# Designing an antibody Fv against a DUF6950 protein

The target, a DUF6950 domain-containing protein from Pseudosulfitobacter pseudonitzschiae: MTGIARLPDWRQRLQTYIQDVSRTPFEEGVNDCALFLAGGVAAMTGVDYGAPFRGRYTTIRGGLRVLRRAGFEDHVALAQHHLAAKPVAFANVGDGAIVLSGNERALGIVQGPNVFVLRPEGLGHVPLAAAHSVLVV

The starting Fv, heavy chain (HC) and light chain (LC): VH: QVQLVQSGAEVKKPGASVKVSCKASGYSFSLSMMHWVRQAPGQRPEWMGWILIKYGTTKYSQKFQDRVNLTRDTSASTVFMELINLRFEDTAIYYCIRSPGEGPWGQGTLVTVSS VL: EIVLTQSPLSLPVTLGQPASISCRSSQDLSDLPDRNSLNWFQQRPGQSPRRLIYKASNRDSGVPDRFSGSGSGTDFTLRISRVEAEDIGVYYCMQYYERPLTFGQGTRLEIK

Predicted complex (target, then binder):
């Protein structure tokens, strides 16, 4: 993803994307934890690193199987392959974030002091201070 | 209320094509998936394919892969199913379904193929 | 692809009596212990299918409480505690664990 710039109207595109996610039921392979950040990146840049995986699975195990067949241990590994890391202190709105949710890593989108995270129960927030690392968008 | 309203019944000859519309309302259409299923007389329902609305991405059953085309008009909240080179055995009721796990089903569109 | 086998295929029942329909899957449909990707549908004569039960055991909105779903993994059951005249129709199980999405053969419920 090196060299992919945000579109001029990326703020509006991101806002629209977040609104759409908040109004769309959680569904594996459609609107889920693994595809949430990829959709945000696609909205902001026009490039969708999640494209090969959309609609390809219907369960958590199915999603892991598809990712592993493509060479990625999980959805975080996929995001890290496409997006460079930077220190949390340099986070900007729209950047990706890796946060801990219980014993598992989750992907989120930075929105100032908070990070949006999509879970089975819907779109939520965690503090940016809880982020393990930030992924450059 | 989530609603899926389909276009009306059609009568076609073998070799023709049919295009059935499905207009959605009551939910955010953009990030959703729409499935198409048909049910021939006396038979169980049979999955034909799906479309992801925002991305236009499709996947088709191998049985229909060469003859079905799913498209959408996001501004009209409408999905279209086109089936070409119709045969007598394509006589069925065709349904759109918002995500099989969520429903609902459209009211169905009877397509009759007769000579 | 996943095959769903329903039994019985024809189920004559006396009004007021219970009815039970079985659906067996060729593969485990659980993603998590309590998450089974199986729905039950009712199709009344001349109507489109209507969802009764989703995720194996959850009753859909507006579905009478005489309908219940149970089972997990590969074996699932739809029960009607007291059959009413309006329950006449064909009942299908459907899996959405993987594609192609597949349906059982259907069970035709009739009043004796």
């Amino acid at each position: 993803m090196t060299g992919i710039a945000r579109l001029p109207d990326w703020r509006q595109r991101l806002q629209t994307y977040i609104q759409d996610v908040s109004r769309t039921p959680f569904e594996e392979g459609v609107n889920d934890c693994a595809l949430f950040l990829a959709g945000g990146v696609a909205a902001m840049t026009g490039v969708d690193y999640g494209a090969p995986f959309r609609g390809r699975y219907t369960t958590i195990r199915g999603g892991l199987r598809v990712l592993r067949r493509a060479g990625f241990e999980d959805h975080v590994a996929l995001a890290q392959h496409h997006l460079a890391a930077k220190p949390v202190a340099f986070a900007n709105v729209g950047d990706g974030a890796i946060v801990l949710s219980g014993n598992e890593r989750a992907l989120g989108i930075v929105q100032g002091p908070n990070v949006f995270v999509l879970r089975p129960e819907g779109l939520g927030h965690v503090p940016l201070a809880a982020a393990h690392s930030v992924l450059v968008v | 209320q989530v609603q899926l309203v389909q276009s009306g019944a059609e009568v076609k000859k073998p070799g023709a094509s049919v295009k059935v519309s499905c207009k959605a309302s009551g939910y955010s259409f953009s990030l959703s998936m729409m499935h198409w299923v048909r049910q021939a007389p006396g038979q169980r329902p049979e999955w034909m394919g799906w479309i992801l609305i925002k991305y236009g991405t499709t996947k088709y059953s191998q049985k229909f892969q060469d003859r079905v085309n799913l498209t959408r008009d996001t501004s009209a909240s409408t999905v279209f199913m086109e089936l070409i080179n119709l045969r007598f055995e394509d006589t069925a009721i065709y349904y759109c379904i918002r995500s099989p796990g969520e429903g609902p089903w459209g009211q169905g569109t009877l397509v009759t193929v007769s000579s | 692809e996943i095959v769903l086998t329903q039994s019985p295929l024809s189920l004559p029942v006396t009004l007021g009596q219970p009815a039970s329909i079985s659906c067996r899957s060729s593969q485990d449909l659980s993603d998590l212990p309590d998450r089974n990707s199986l729905n039950w549908f009712q199709q009344r004569p001349g109507q489109s299918p209507r969802r009764l039960i989703y995720k194996a055991s959850n009753r859909d909105s507006g579905v009478p409480d005489r309908f219940s779903g149970s089972g997990s993994g590969t074996d699932f059951t739809l029960r009607i505690s007291r059959v009413e005249a309006e329950d006449i129709g064909v009942y299908y199980c459907m899996q959405y664990y993987e594609r192609p999405l597949t349906f059982g053969q259907g069970t035709r419920l009739e009043i004796k």

The HC meets a target patch running from Tyr17 to Val30, along with loop residues Arg54 and Gly55. The LC covers Thr58 to Arg61, where that loop enters a helix.

Binder residues are marked HC or LC; unmarked residues are the target's. Numbering is sequential along each chain. All structures and binding changes here are computational predictions, not observations. Each round makes several swaps in the parent sequence, the best design so far.

## The heavy-chain loops and their light-chain neighbours

Round 1. Are HC Y55I, HC S99G and LC S37D predicted to hurt or help binding?

Result: They hurt badly. In the parent, HC Tyr55 rests against Arg54 and HC Ser99 hydrogen-bonds to Glu27. Glycine lacks serine's hydroxyl, and isoleucine offers arginine no flat ring. Either loss could matter, but the variant cannot be placed reliably.

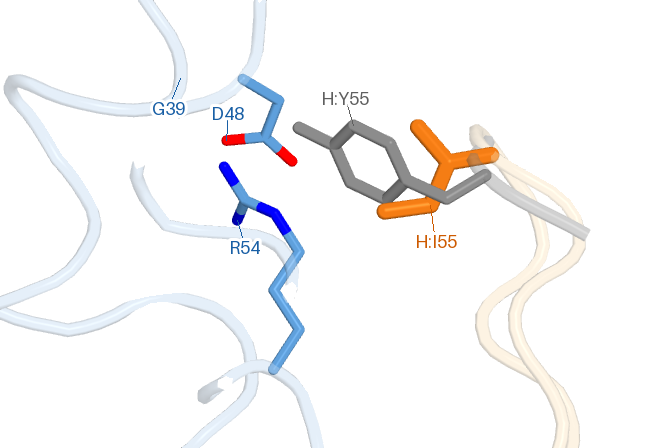
HC Y55I laid onto the parent's pose near Gly39, Asp48 and Arg54, with the old side chain gray, the new orange and target residues blue. Here and below, any dashes link polar atoms that lie close in one sampled model; the discussion ignores those that don't recur across predictions.

Round 2. Do HC S30Q, HC L31Y and LC Y97L leave the target bound more firmly in the model?

Result: No, far less firmly. The parent's HC Leu31 nestles among Tyr17, Asp20, Val21 and Thr24, and LC Tyr97 lies against Thr59. Tyrosine may be too bulky for the leucine's niche, though no trustworthy pose emerges to confirm it.

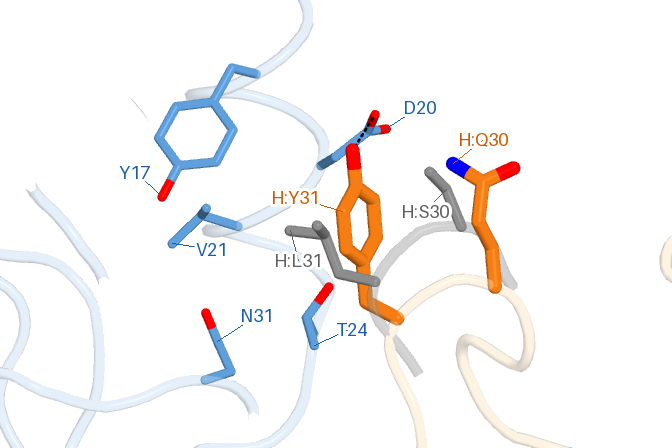
HC L31Y and HC S30Q beside Tyr17, Asp20, Val21 and Thr24.

Round 3. Do HC L31D, HC Y55F and LC R99N strengthen or weaken the predicted complex?

Result: They weaken it greatly. The new contacts are uncertain, but HC Asp31 would put a negative charge beside Asp20, where leucine provides nonpolar packing. Losing LC Arg99, which bonds to the Gly55 backbone and touches Thr58, may add to the cost.

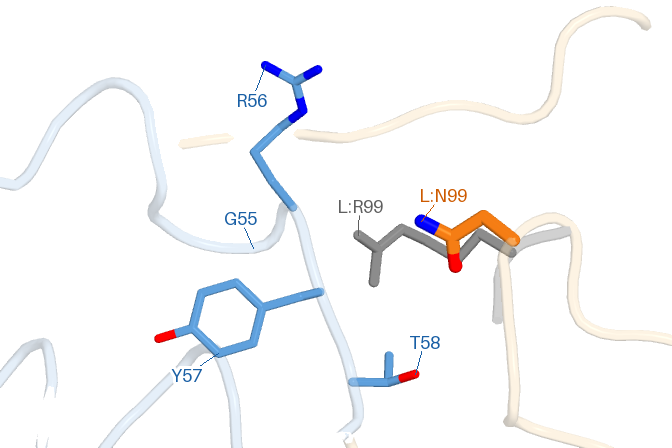
LC R99N laid onto the parent's pose, with Gly55 to Thr58.

## Around Asp20, Thr58 and Thr59

Round 4. Should we expect HC S28N, HC G103D and LC S37F to hurt or help binding?

Result: They help, and all three carry forward. HC Ser28 leans on Arg23, whereas the asparagine's amide hydrogen-bonds to Asp20. LC Ser37 only grazes Thr59, while the larger phenylalanine lies against it and Glu28. Both are plausible gains; HC 103 has no lasting contact before or after. The pose also shifts: HC Tyr55 reaches Asp48 and Ala51, while HC Leu31 and HC Leu52 lose some packing.

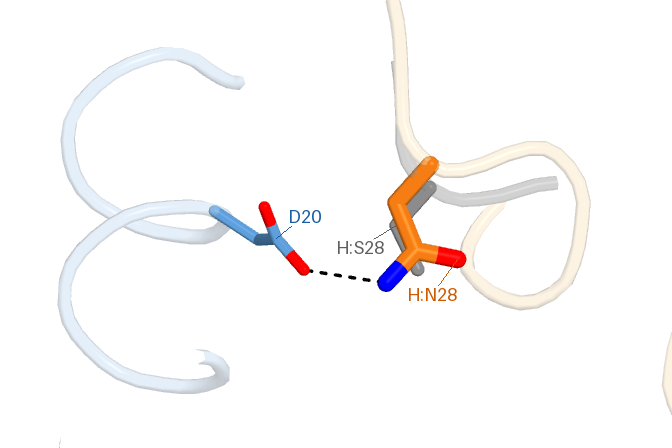
HC S28N beside Asp20, with the old binder laid onto the new pose.

Round 5. With LC S30T and LC R99Y, is the target predicted to be held more firmly?

Result: Yes, more firmly, and both swaps join the parent sequence. LC Thr30 makes a backbone hydrogen bond to Arg61 that the parent lacks. LC 99 trades arginine's bond to Gly55 for tyrosine packing against Thr58. LC Tyr96 gains a backbone bond to Thr58, and LC Leu32 moves from Ile60 to Arg61, suggesting a better-seated LC.

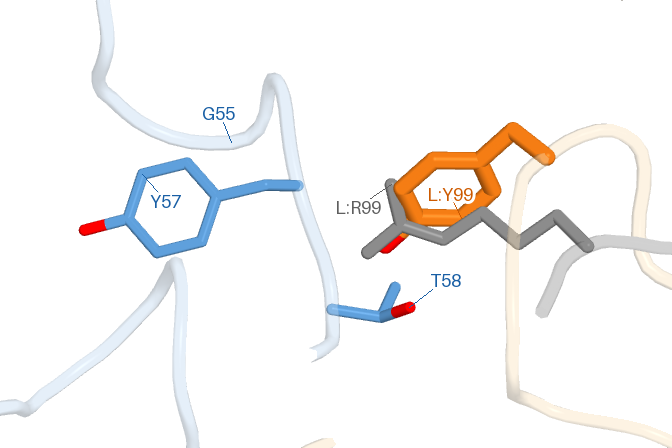
LC R99Y with Gly55, Tyr57 and Thr58.

Round 6. Do HC L31F, LC E98S and LC Y99R strengthen or weaken the modelled complex?

Result: They weaken it sharply. LC Arg99 recovers the Gly55 bond, but LC Tyr96 loses its bond to Thr58, reversing the previous trade. Phenylalanine at HC 31 gives up Asp20 and reaches the target's Asn31, perhaps fitting less well. LC 98 only brushes Thr58 either way.

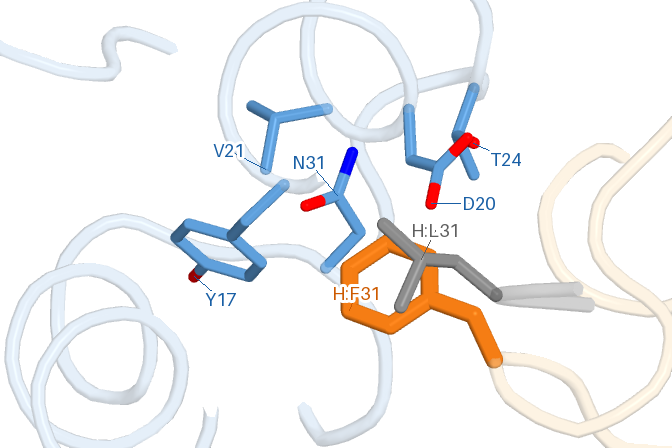
HC L31F among Tyr17, Asp20, Val21, Thr24 and Asn31.

Round 7. Do HC N28Y and LC F37L hurt or help predicted binding?

Result: They hurt a great deal. HC Tyr28 still touches Asp20 and Arg23 but lacks asparagine's hydrogen bond, so bulk seems a poor substitute. LC Leu37 keeps the Thr59 contact, yet nearby LC Asp31 loses its packing against Ile60 and its bond to the Arg61 backbone.

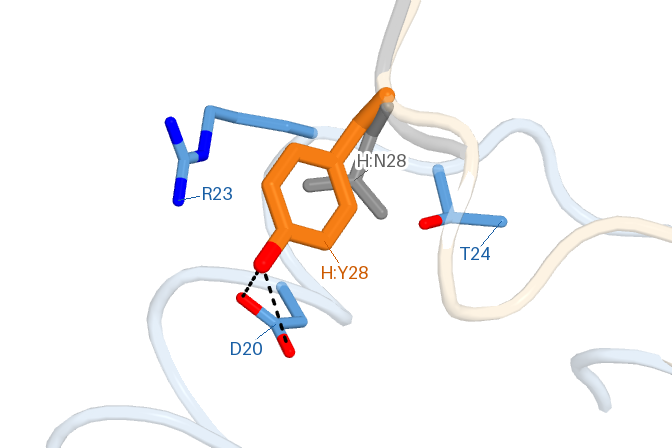
HC N28Y with Asp20, Arg23 and Thr24.

## The Arg54 to Arg61 stretch and the Glu27 loop

Round 8. Is a firmer hold on the target expected from HC L52Y, LC T30L and LC P33T?

Result: No, a much looser one. In the parent, HC Leu52 lies against Arg54, LC Thr30 bonds to Arg61 and LC Pro33 skims Ile60. A bulky ring or a loop freed of its proline might disturb this fit, but without a dependable pose the cause stays open.

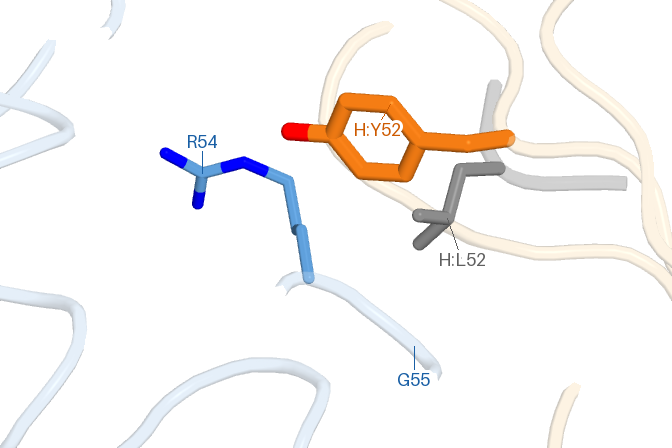
HC L52Y laid onto the parent's pose, by Arg54 and Gly55.

Round 9. Do HC L31F, HC P100A and LC Y99V strengthen or weaken the computed complex?

Result: They weaken it severely, probably through lost packing. HC Pro100 touches Thr24, Pro25, Glu27 and Val30, while alanine scarcely reaches Glu27. The short LC Val99 loses Thr58, HC Phe31 leaves Tyr17 and Asp20, and HC Asn28 also lets go of Asp20.

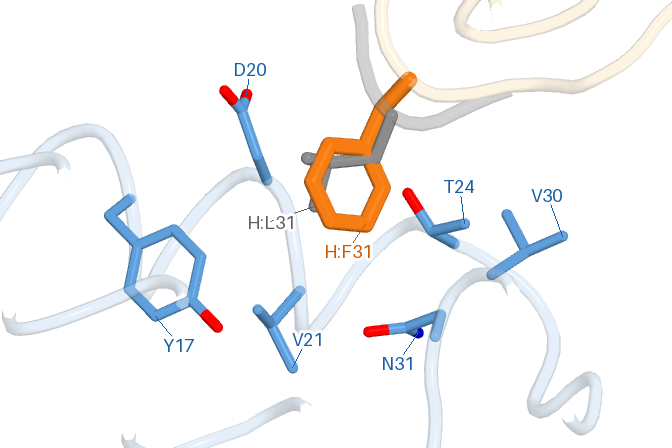
HC L31F with Tyr17, Asp20, Val21, Thr24, Val30 and Asn31.

Round 10. In the model, do HC T58E, HC S99N and LC Y99N hurt or help binding?

Result: They hurt heavily. HC Asn99 fails to keep serine's hydrogen bond to Glu27. LC Asn99 bonds to the Gly55 backbone but gives up tyrosine's packing against Thr58, apparently a poor exchange. HC 58 makes no stable contact in either form.

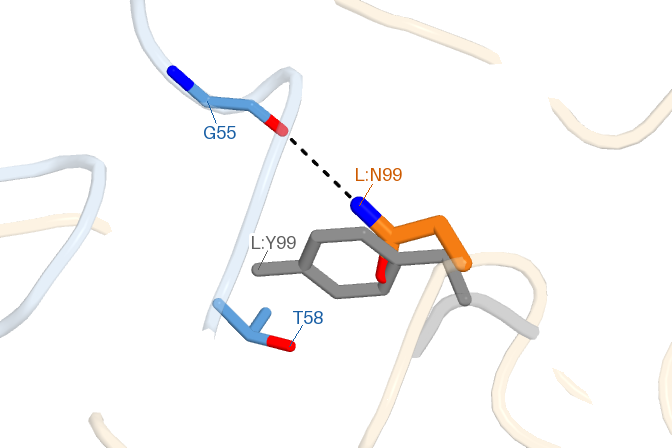
LC Y99N with Gly55 and Thr58.

Round 11. Are HC T57S, HC T58S and LC Y96S predicted to leave the target more firmly bound?

Result: Yes, more firmly, and all three are kept. LC Ser96 preserves the backbone bond to Thr58, which needs no ring, and LC Asp31 gains packing against Arg61. Neither HC position touches the target steadily, so the contacts explain little of the gain.

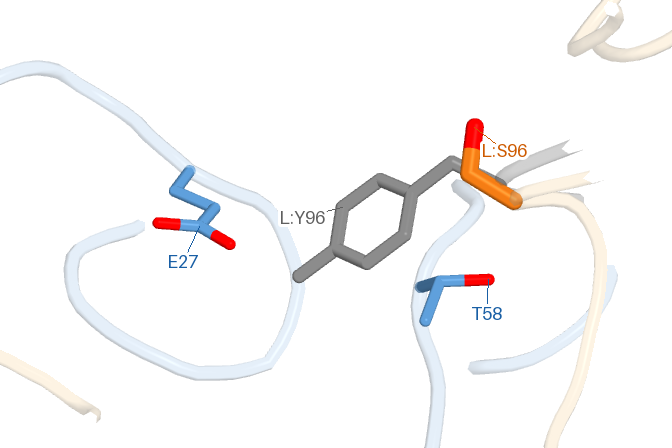
LC Y96S with Glu27 and Thr58.

## Arg61 and the surrounding packing surfaces

Round 12. Would HC L52R, LC L32Q and LC E98H strengthen or weaken the predicted complex?

Result: They weaken it drastically, leaving no reliable pose. The parent's HC Leu52 and LC Leu32 rest on Arg54 and Arg61 respectively, while LC Glu98 hardly reaches Thr58 and Arg65. The new arginine may repel Arg54, and glutamine may suit Arg61's hydrocarbon stem less well than leucine.

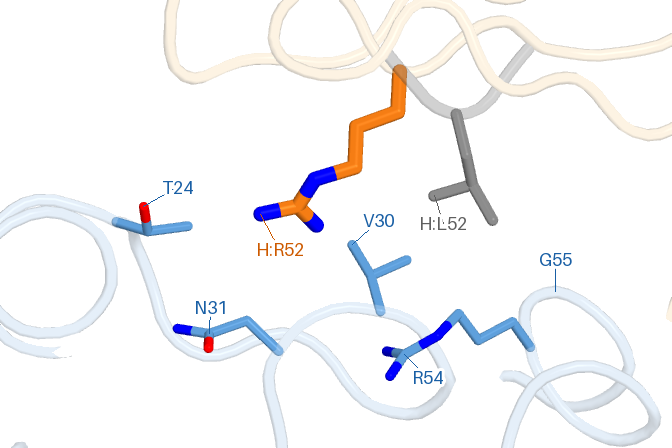
HC L52R with Val30, Arg54 and Gly55.

Round 13. Are LC F37S and LC Y99M expected to hurt or help binding?

Result: They hurt severely. The parent's rings cover Thr59 and Thr58, which serine and methionine merely graze. LC Asp31 and LC Leu32 lose their packing against Arg61, and HC Glu102 nears the like-charged Glu27. The rings may help hold the whole Fv in position.

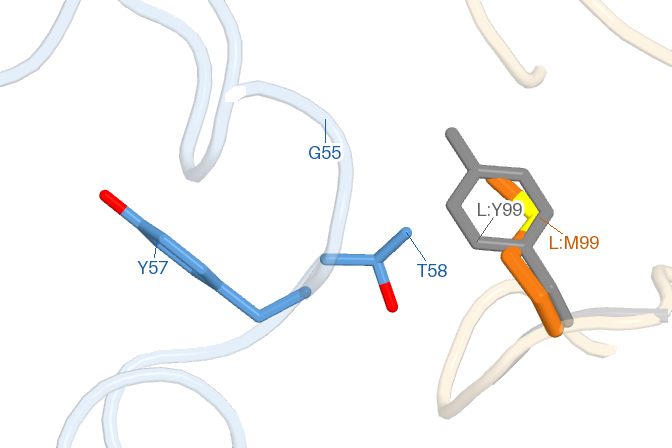
LC Y99M with Gly55, Tyr57 and Thr58.

Round 14. Does the model hold the target more firmly after HC L31M and LC T30H?

Result: No, less firmly. HC Met31 keeps most of leucine's contacts but loses Tyr17, and HC Ser30 loses its hydrogen bond to Asp20. HC Asn28 loses packing while gaining a bond to the Asp20 backbone. LC His30 retains the backbone bond to Arg61, so the HC swap looks the likelier cause.

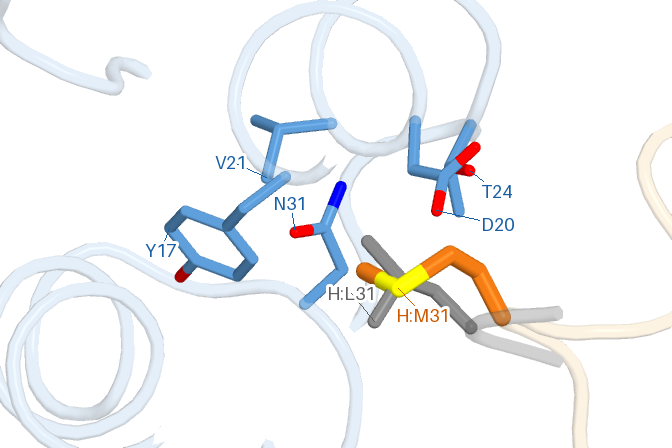
HC L31M among Tyr17, Asp20, Val21 and Thr24.

## The whole interface

The best design, from round 11, is predicted to bind far better than the start: VH: QVQLVQSGAEVKKPGASVKVSCKASGYNFSLSMMHWVRQAPGQRPEWMGWILIKYGSSKYSQKFQDRVNLTRDTSASTVFMELINLRFEDTAIYYCIRSPGEDPWGQGTLVTVSS VL: EIVLTQSPLSLPVTLGQPASISCRSSQDLTDLPDRNFLNWFQQRPGQSPRRLIYKASNRDSGVPDRFSGSGSGTDFTLRISRVEAEDIGVYYCMQSYEYPLTFGQGTRLEIK

It carries HC S28N, T57S, T58S and G103D, with LC S30T, S37F, Y96S and R99Y.

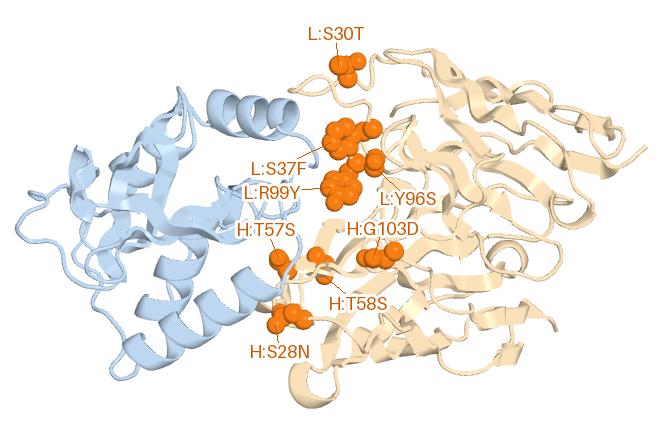
The final complex, with the target pale blue, the binder pale orange and side chains that differ from the start as orange spheres.

What does this target want from a binder? No swap is tested alone, so each preference is an inference.

Along the Tyr17 to Thr24 stretch, the predictions favor small hydrogen-bond donors for Asp20, namely HC Asn28 and HC Ser30, beside a branched, nonpolar HC Leu31. They also favor keeping HC Ser99 and HC Pro100 near Glu27, and HC Leu52 and HC Tyr55 against Arg54.

On the LC side, they favor aromatic rings over the threonines: LC Tyr99 on Thr58 and LC Phe37 on Thr59. Backbone hydrogen bonds link LC 96 and 97 to Thr58, and LC 30 and 31 to the helix at Ile60 and Arg61, where LC Leu32 adds nonpolar packing.

The predictions disfavor designs with rings, charge or methionine at HC 31, tyrosine or arginine at HC 52, or tyrosine at HC 28. They also argue against removing the ring at LC 37 or LC 99, even when the latter buys a hydrogen bond to Gly55.